Side-chain replacements in a minibinder for a DUF6398 protein

The starting design is a 65-residue minibinder with three helices, and it has no reliably modelled position on its target, a DUF6398 domain-containing protein from Bacteroidales. All structures and binding effects here are computed rather than measured, so they may be mistaken.

Target: MDKQQLKEREARVIELATAFCKEHLDDECAELCTKLVQKLGRKRSCPLQSGRVEIWAAASVYTICSINFMFSKSSRLNTSSAEIADHFGASGSTIAQKSRVIKDLLKISNVFDPNFSLKEIADNNPFNHLVMRNGFIFFDE

Starting binder: SRREFRETLEELLEIIDRAPPTPTESHKERLKAFSRKAYEIASDDAGDREDLMEYFRKAIALLRQ

This is the structural model for those sequences.
Amino acid sequence: MDKQQLKEREARVIELATAFCKEHLDDECAELCTKLVQKLGRKRSCPLQSGRVEIWAAASVYTICSINFMFSKSSRLNTSSAEIADHFGASGSTIAQKSRVIKDLLKISNVFDPNFSLKEIADNNPFNHLVMRNGFIFFDE
Amino acid sequence: SRREFRETLEELLEIIDRAPPTPTESHKERLKAFSRKAYEIASDDAGDREDLMEYFRKAIALLRQ
């Protein structure tokens, strides 16, 4: 697949993922999905080259939700794997499997990845602001 | 394992406690409170436990520098 064809598939995945985010979540989630899919597109063995674009869109949304605790009822923004699966027309198990592929390729932690965290989540994670200076712990503001 | 997960958290909390004194204990308390909350959230899934252990190990390595 040439670079233009891959870029077109990448754009389609982004379009589908951000449409879900704007409908069910918020614009910041859409921006994180865009960032995530663009990073996938830069991989040498980019997984977006094959498979259904809807599955990759679902997996991208699932990954951002997982990182940002959106499957918890206590989250201000929340959804479920069933809602994602219904929207994209795919099984929850397939989506979760592809999400693991994404996390492995991008070396994303399930819980704390500042590159893919909402501002609210990142601001409440003190390890994102931690510095050591002369042996003392400080928070960098 | 669940035992390894708990031991990794305990190691992190211990290294936070041993860090040199700060003007306020609130920095250490914020780090510990967040770590315990994340531990509780991740405790029910083996994949989440493994990912959080790796994150805790990175935090331990940072705090040892």

Each mutant is made from the best design so far, called the parent, and is compared with it.

The first mutant combines T22->M, R30->I and F34->G, and its predicted affinity stands below the parent's. Binder position 22 lies in the loop after the first helix, and the other two are in the second helix, which gives up a positive charge and an aromatic ring. Glycine also tends to loosen helices, but neither complex is placed well enough to show a cause.

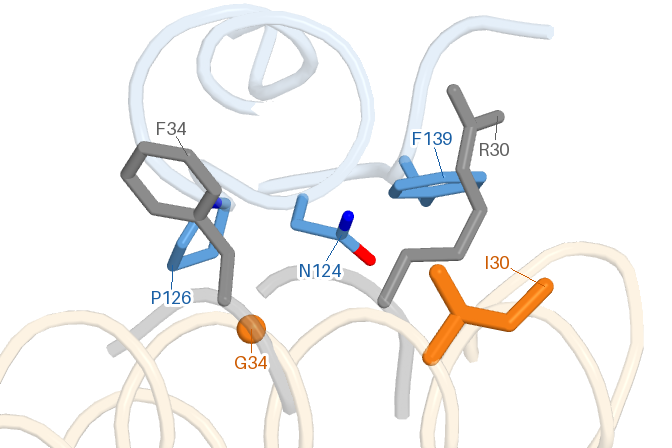
F34->G and R30->I near target N124, P126 and F139, with the old binder overlaid on the new pose, old side chains in gray, new ones in orange and target residues in blue. In every panel, a dashed line is a polar contact in that particular model; only those that persist from model to model count as bonds in the text.

With F34->Q, D51->Y and Y55->H, the binder is predicted to be a weaker hit than the parent. The second helix trades a hydrophobic ring for an amide, while the third swaps an acid for a large ring and a tyrosine for a smaller, more polar one. The placement remains uncertain, so contacts cannot tell us which change matters.

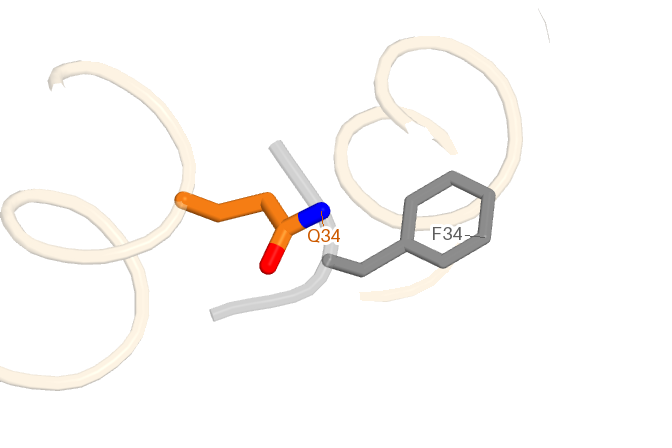
F34->Q, with the old binder overlaid on the new pose and no target residue near enough to draw.

Set against the parent, the computed affinity of the P21->D, L31->S and L52->V mutant comes out behind. The binder's first loop gains a charge, and its second and third helices each lose some hydrophobic bulk. That could leave less surface to bury, though again there is no dependable structure to check.

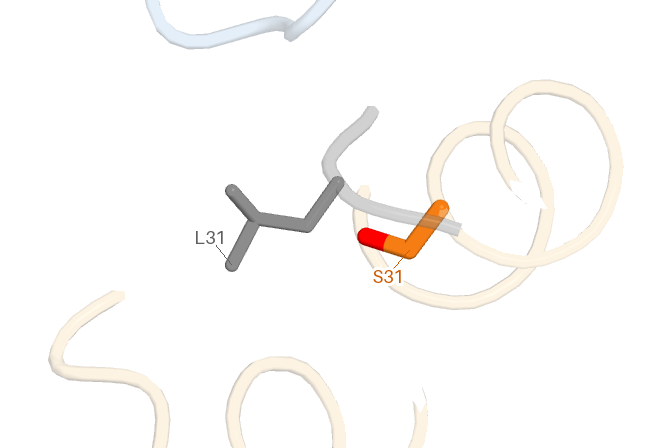
L31->S, with the old binder superimposed on the new pose and no target residue within drawing range.

For the P21->G mutant, predicted affinity rises relative to the parent. The binder now takes a definite position, with G21 just grazing target F136 and I137. So light a contact is unlikely to explain the gain. Proline restricts the backbone and glycine frees it, which may let the loop settle beside the target strand that carries I137. This mutant becomes the parent.

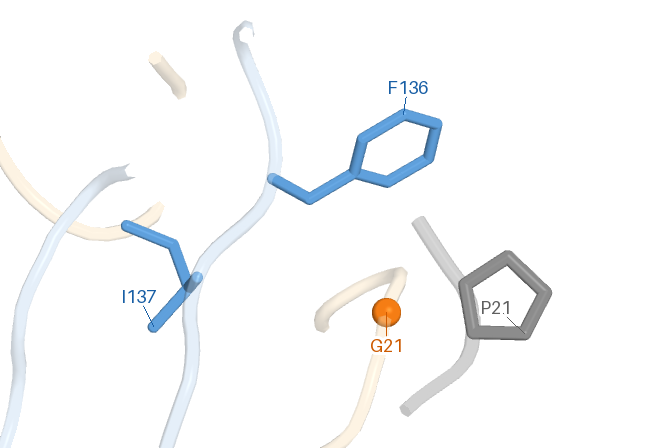
P21->G beside target F136 and I137.

Predicted affinity after L52->M stands far below the parent's. Binder L52, in the third helix, rests against target V111, and with methionine there the complex loses its well-defined arrangement. Both side chains are hydrophobic, so shape is the likely issue: a longer, more flexible chain may fit poorly where branched leucine sits.

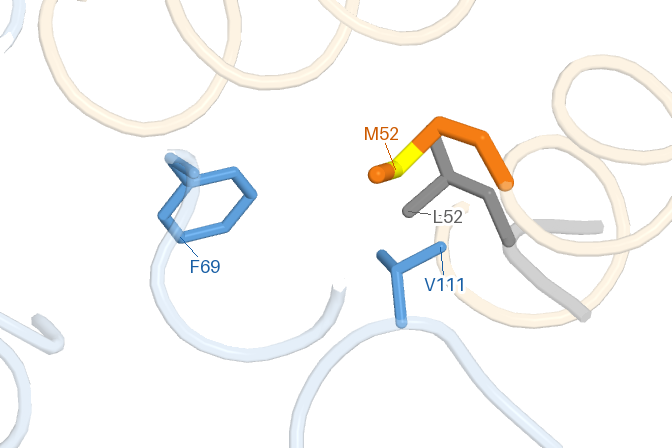
L52->M with target F69 and V111.

The binder carrying I15->A, P23->I and A59->K is modelled as a much stronger hit than the parent. Position 15, in the first helix, has no lasting contact with the target in either form. Loop position 23 lies against target I137 before and after, and position 59 in the third helix likewise keeps target F127. Elsewhere, binder P20 now meets target I137, while binder D44 touches target S72 and the backbone of binder A42 hydrogen-bonds to that serine.

Isoleucine may suit the hydrophobic strand better than proline, and lysine's long carbon stem can cover more of an aromatic ring than alanine can. Since the replacements arrive together, none can be given the credit. All three pass into the new parent.

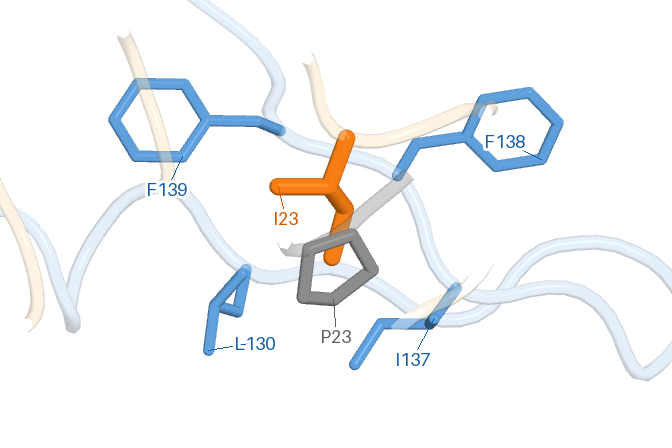
P23->I among target L130, I137, F138 and F139.

The expected affinity of the T22->R mutant comes out about even with the parent's. Binder T22 hydrogen-bonds to the backbone of target I137 and leans on F138. Arginine gives up that bond and lies against target F136 and F138. Near the binder's end, Q65 picks up target M132 as L62 lets go of it, and binder L63 leaves target L130. The exchanges may roughly cancel, and the parent keeps threonine.

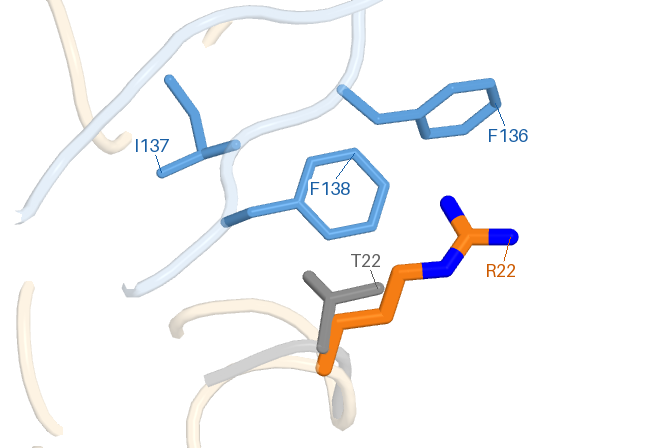
T22->R alongside target F136, I137 and F138.

With D45->N, computed affinity stays roughly level. Binder D45, in the loop between the second and third helices, contacts target F71 and S72 and bonds to the serine through its backbone. Neutral asparagine only brushes F71. Hydrogen bonds from binder A42 to target S72 and from binder D44 to target S74 also go, while binder F34 and Q65 reach target N124 and M132, respectively. Those particular bonds appear to be replaceable. The parent is unchanged.

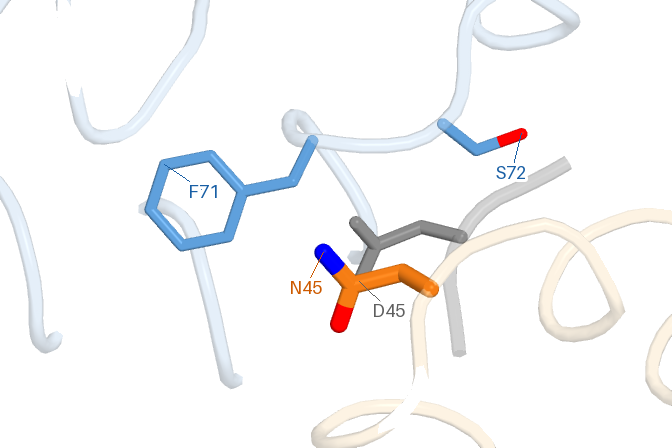
D45->N next to target F71 and S72.

After D51->L, modelled affinity is far below that of the parent. Binder D51, in the third helix, sits against target N110, whereas leucine meets the neighbouring V111. Binder Y55 takes up contact with target N110, and the backbone bond from binder D45 to target S72 disappears. Pairing leucine with valine sounds favorable, but the result suggests that this position is better served by a polar group beside the target's asparagine.

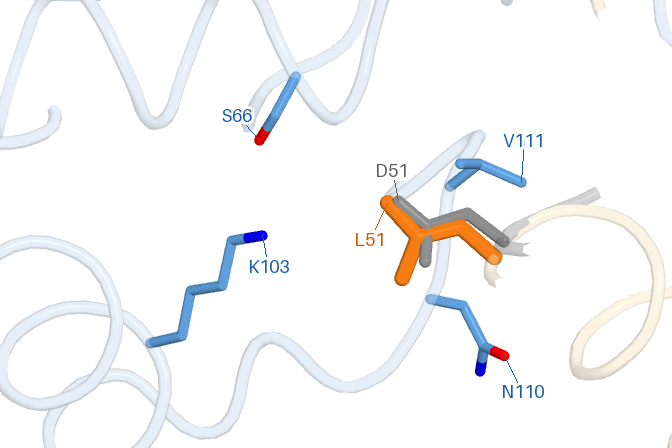
D51->L with target S66, K103, N110 and V111.

K59->Y gives a binder predicted to be a much weaker hit than the parent. Tyrosine keeps lysine's contact with target F127 and adds L130, and binder R30 and L63 gain target P126 and I137, respectively. In the second loop, however, binder D44 and D45 lose interactions with target S72 and S74. A rigid ring may change how the helix seats, where flexible lysine can adapt. The added hydrophobic contacts do not make up for it.

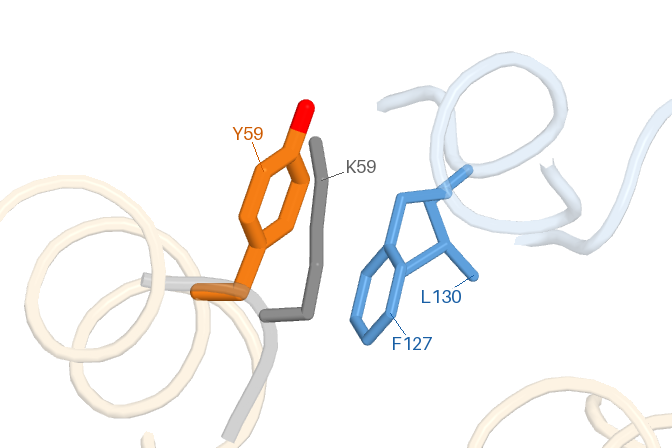
K59->Y against target F127 and L130.

For H27->Y, D44->L and D48->G together, predicted affinity comes out far behind the parent's. Binder H27, in the second helix, touches target F139 and hydrogen-bonds to E141. Tyrosine keeps F139 but trades E141 for L130 and P126, bonding to the proline's backbone, and binder R30 loses its salt bridge to target E141.

The two binder aspartates have polar partners too: D44 bonds to target S74, and D48 bonds to target S72 while touching F69. Neither leucine nor glycine holds any steady contact in their place. Polar links thus go at both ends of the interface, a plausible cause that cannot be divided among the three replacements.

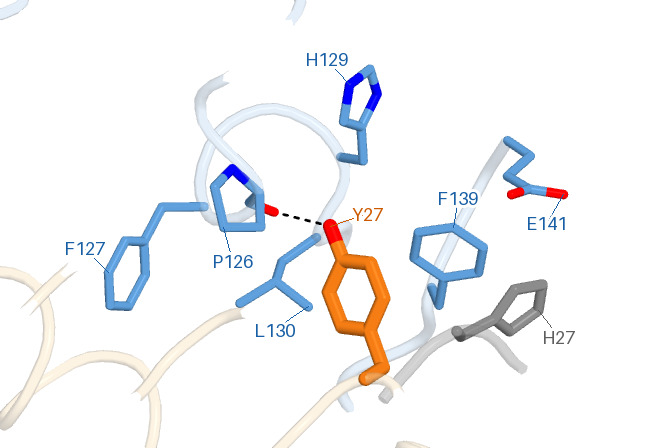
H27->Y surrounded by target P126, F127, H129, L130, F139 and E141.

For the A42->T mutant, expected affinity falls steeply. Binder A42, at the end of the second helix, nestles against target F69 and makes a backbone hydrogen bond to S72. Threonine hardly reaches F69, and binder D44 loses its hold on target S72 and S74. New salt bridges, from binder D48 to target K103 and binder D51 to target R100, do not compensate. The spot is probably too tight for a branched side chain.

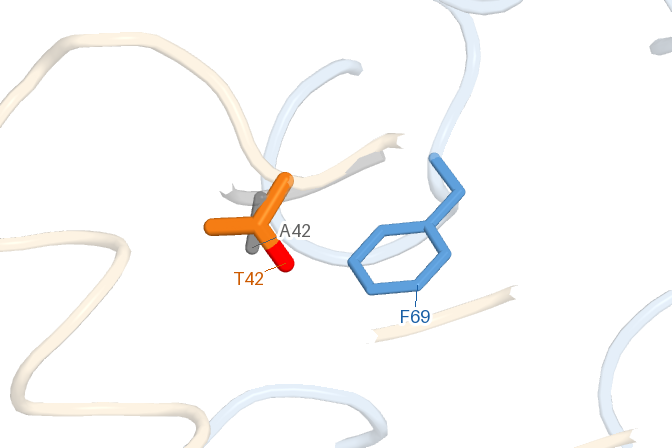
A42->T near target F69, with the old binder overlaid on the new pose.

Computed affinity after L31->F, I41->S and D45->F stands far below the parent's. Binder L31 lies among target P126, F127, L130 and F139. In the mutant the binder shifts, and the phenylalanine meets target L130, I137 and F139. Binder I41 had contacted target F69 and I121, and both it and binder D45 had backbone bonds to target S72, but neither replacement keeps a steady contact. Binder T22 also loses its bond to target I137. Any of the three changes could drive the disruption.

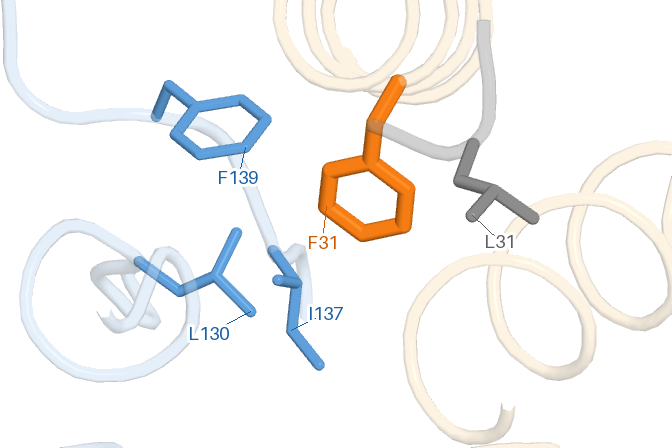
L31->F with target L130, I137 and F139, the old binder superimposed on the new pose.

With A38->Y, the binder is a stronger predicted hit than the parent. Alanine, in the second helix, only skims target F112, while tyrosine lies against F69, F112 and I121. The ring seems to fill a hydrophobic space that a methyl group leaves open. Binder F34 and Q65 also gain target N124 and M132, respectively. The backbone bond from binder A42 to target S72 is lost, and binder D44 now hydrogen-bonds to target S72 and the backbone of K73 in place of S74. This mutant becomes the parent.

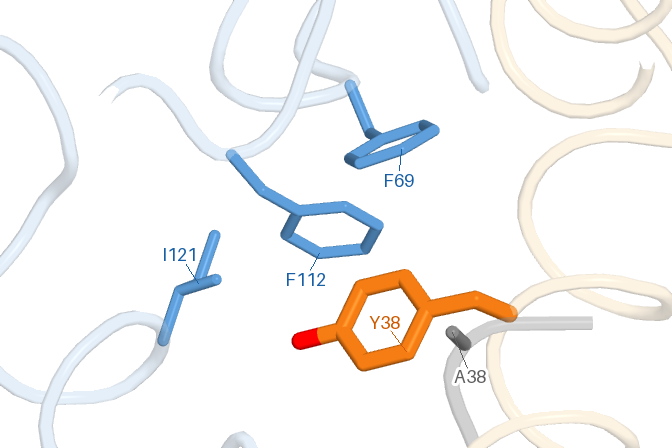
A38->Y among target F69, F112 and I121.

Set against that parent, the modelled affinity of the F34->Y, D44->P and L52->V mutant comes out behind. Binder F34 spans target F112 and the stretch from N124 to F127. As the binder shifts, tyrosine keeps N124 and P126 and adds H129, but leaves N125 and both target phenylalanines. Proline cannot supply the aspartate's hydrogen bonds and makes no lasting contact, while valine keeps target F69 and exchanges F112 for V111. Binder Y38 loses target F112 as well, so uncovering that ring may contribute, though no single replacement can be blamed.

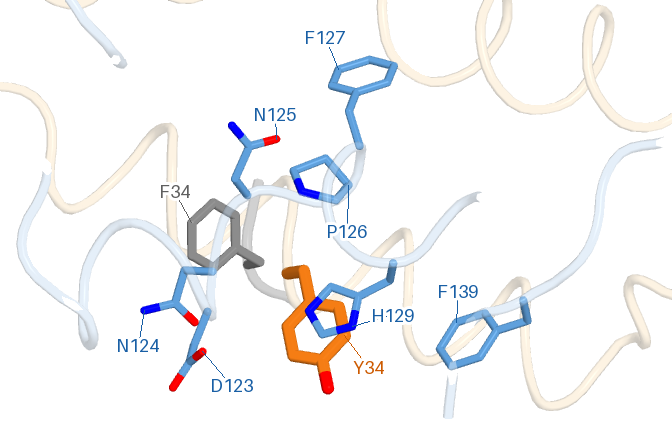
F34->Y with target D123, N124, N125, P126, F127, H129 and F139.

For D44->K, predicted affinity drops sharply relative to the parent. The aspartate's hydrogen bonds to target S72 and K73 give way to a glancing contact with S74. The binder moves, its Y38 leaving target I121, its D48 leaving target F69 and its I41 losing the backbone bond to target S72. A short carboxylate can accept hydrogen bonds from hydroxyls and backbone amides, which lysine's amine cannot, and that probably explains the preference.

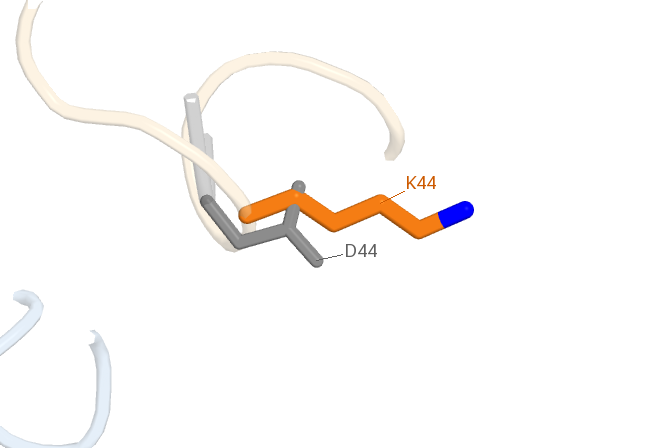
D44->K, with the old binder overlaid on the new pose and no target residue close enough to show.

Expected affinity after L31->F alone stands far below the parent's. Phenylalanine touches the same target residues as leucine, P126, F127, L130 and F139, so its own contacts do not explain the drop. Nearby, binder P20 loses target I137, and binder L62 loses target L130 and I137. The larger ring may prop the surfaces apart, and the parent keeps leucine.

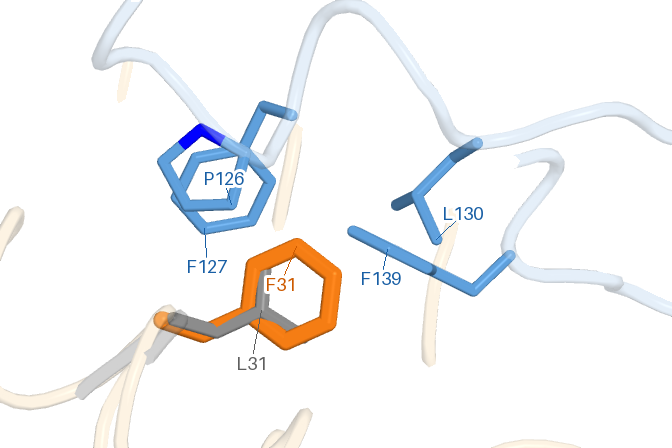
L31->F among target P126, F127, L130 and F139.

The best design in the series is the A38->Y mutant, which also carries I15->A, P21->G, P23->I and A59->K. Its predicted binding is far better than that of the start, and its interface is modelled with confidence.

Final binder: SRREFRETLEELLEAIDRAPGTITESHKERLKAFSRKYYEIASDDAGDREDLMEYFRKKIALLRQ

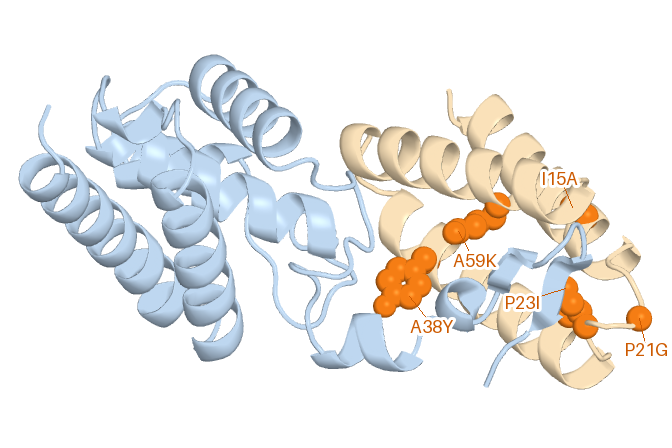
The whole final complex, with the target in pale blue, the binder in pale orange and side chains that differ from the start as orange spheres.

The predictions favor a binder that covers this target's hydrophobic surface with carefully sized side chains. Binder F34, Y38 and Y55 gather around target F112, with F34 and Y55 also reaching target F127, and tyrosine at 38 does better than alanine. Binder L31 and K59 adjoin target F127, while binder I41, A42 and L52 meet target F69. Along the target's strands, binder P20, T22, I23 and L62 engage I137, and the loop does better with glycine than proline at 21.

Around that core, the predictions favor polar partners: aspartate at binder 44 for the target's S72 loop and aspartate at binder 51 beside target N110. Binder H27 and R30 pair with target E141, although neither is changed on its own. Binder positions 22 and 45 tolerate arginine and asparagine, respectively. The changes to avoid are aromatic bulk at 31 or 59, a branched side chain at 42, methionine at 52, a positive charge at 44 and a hydrophobic residue in place of the acid at 51.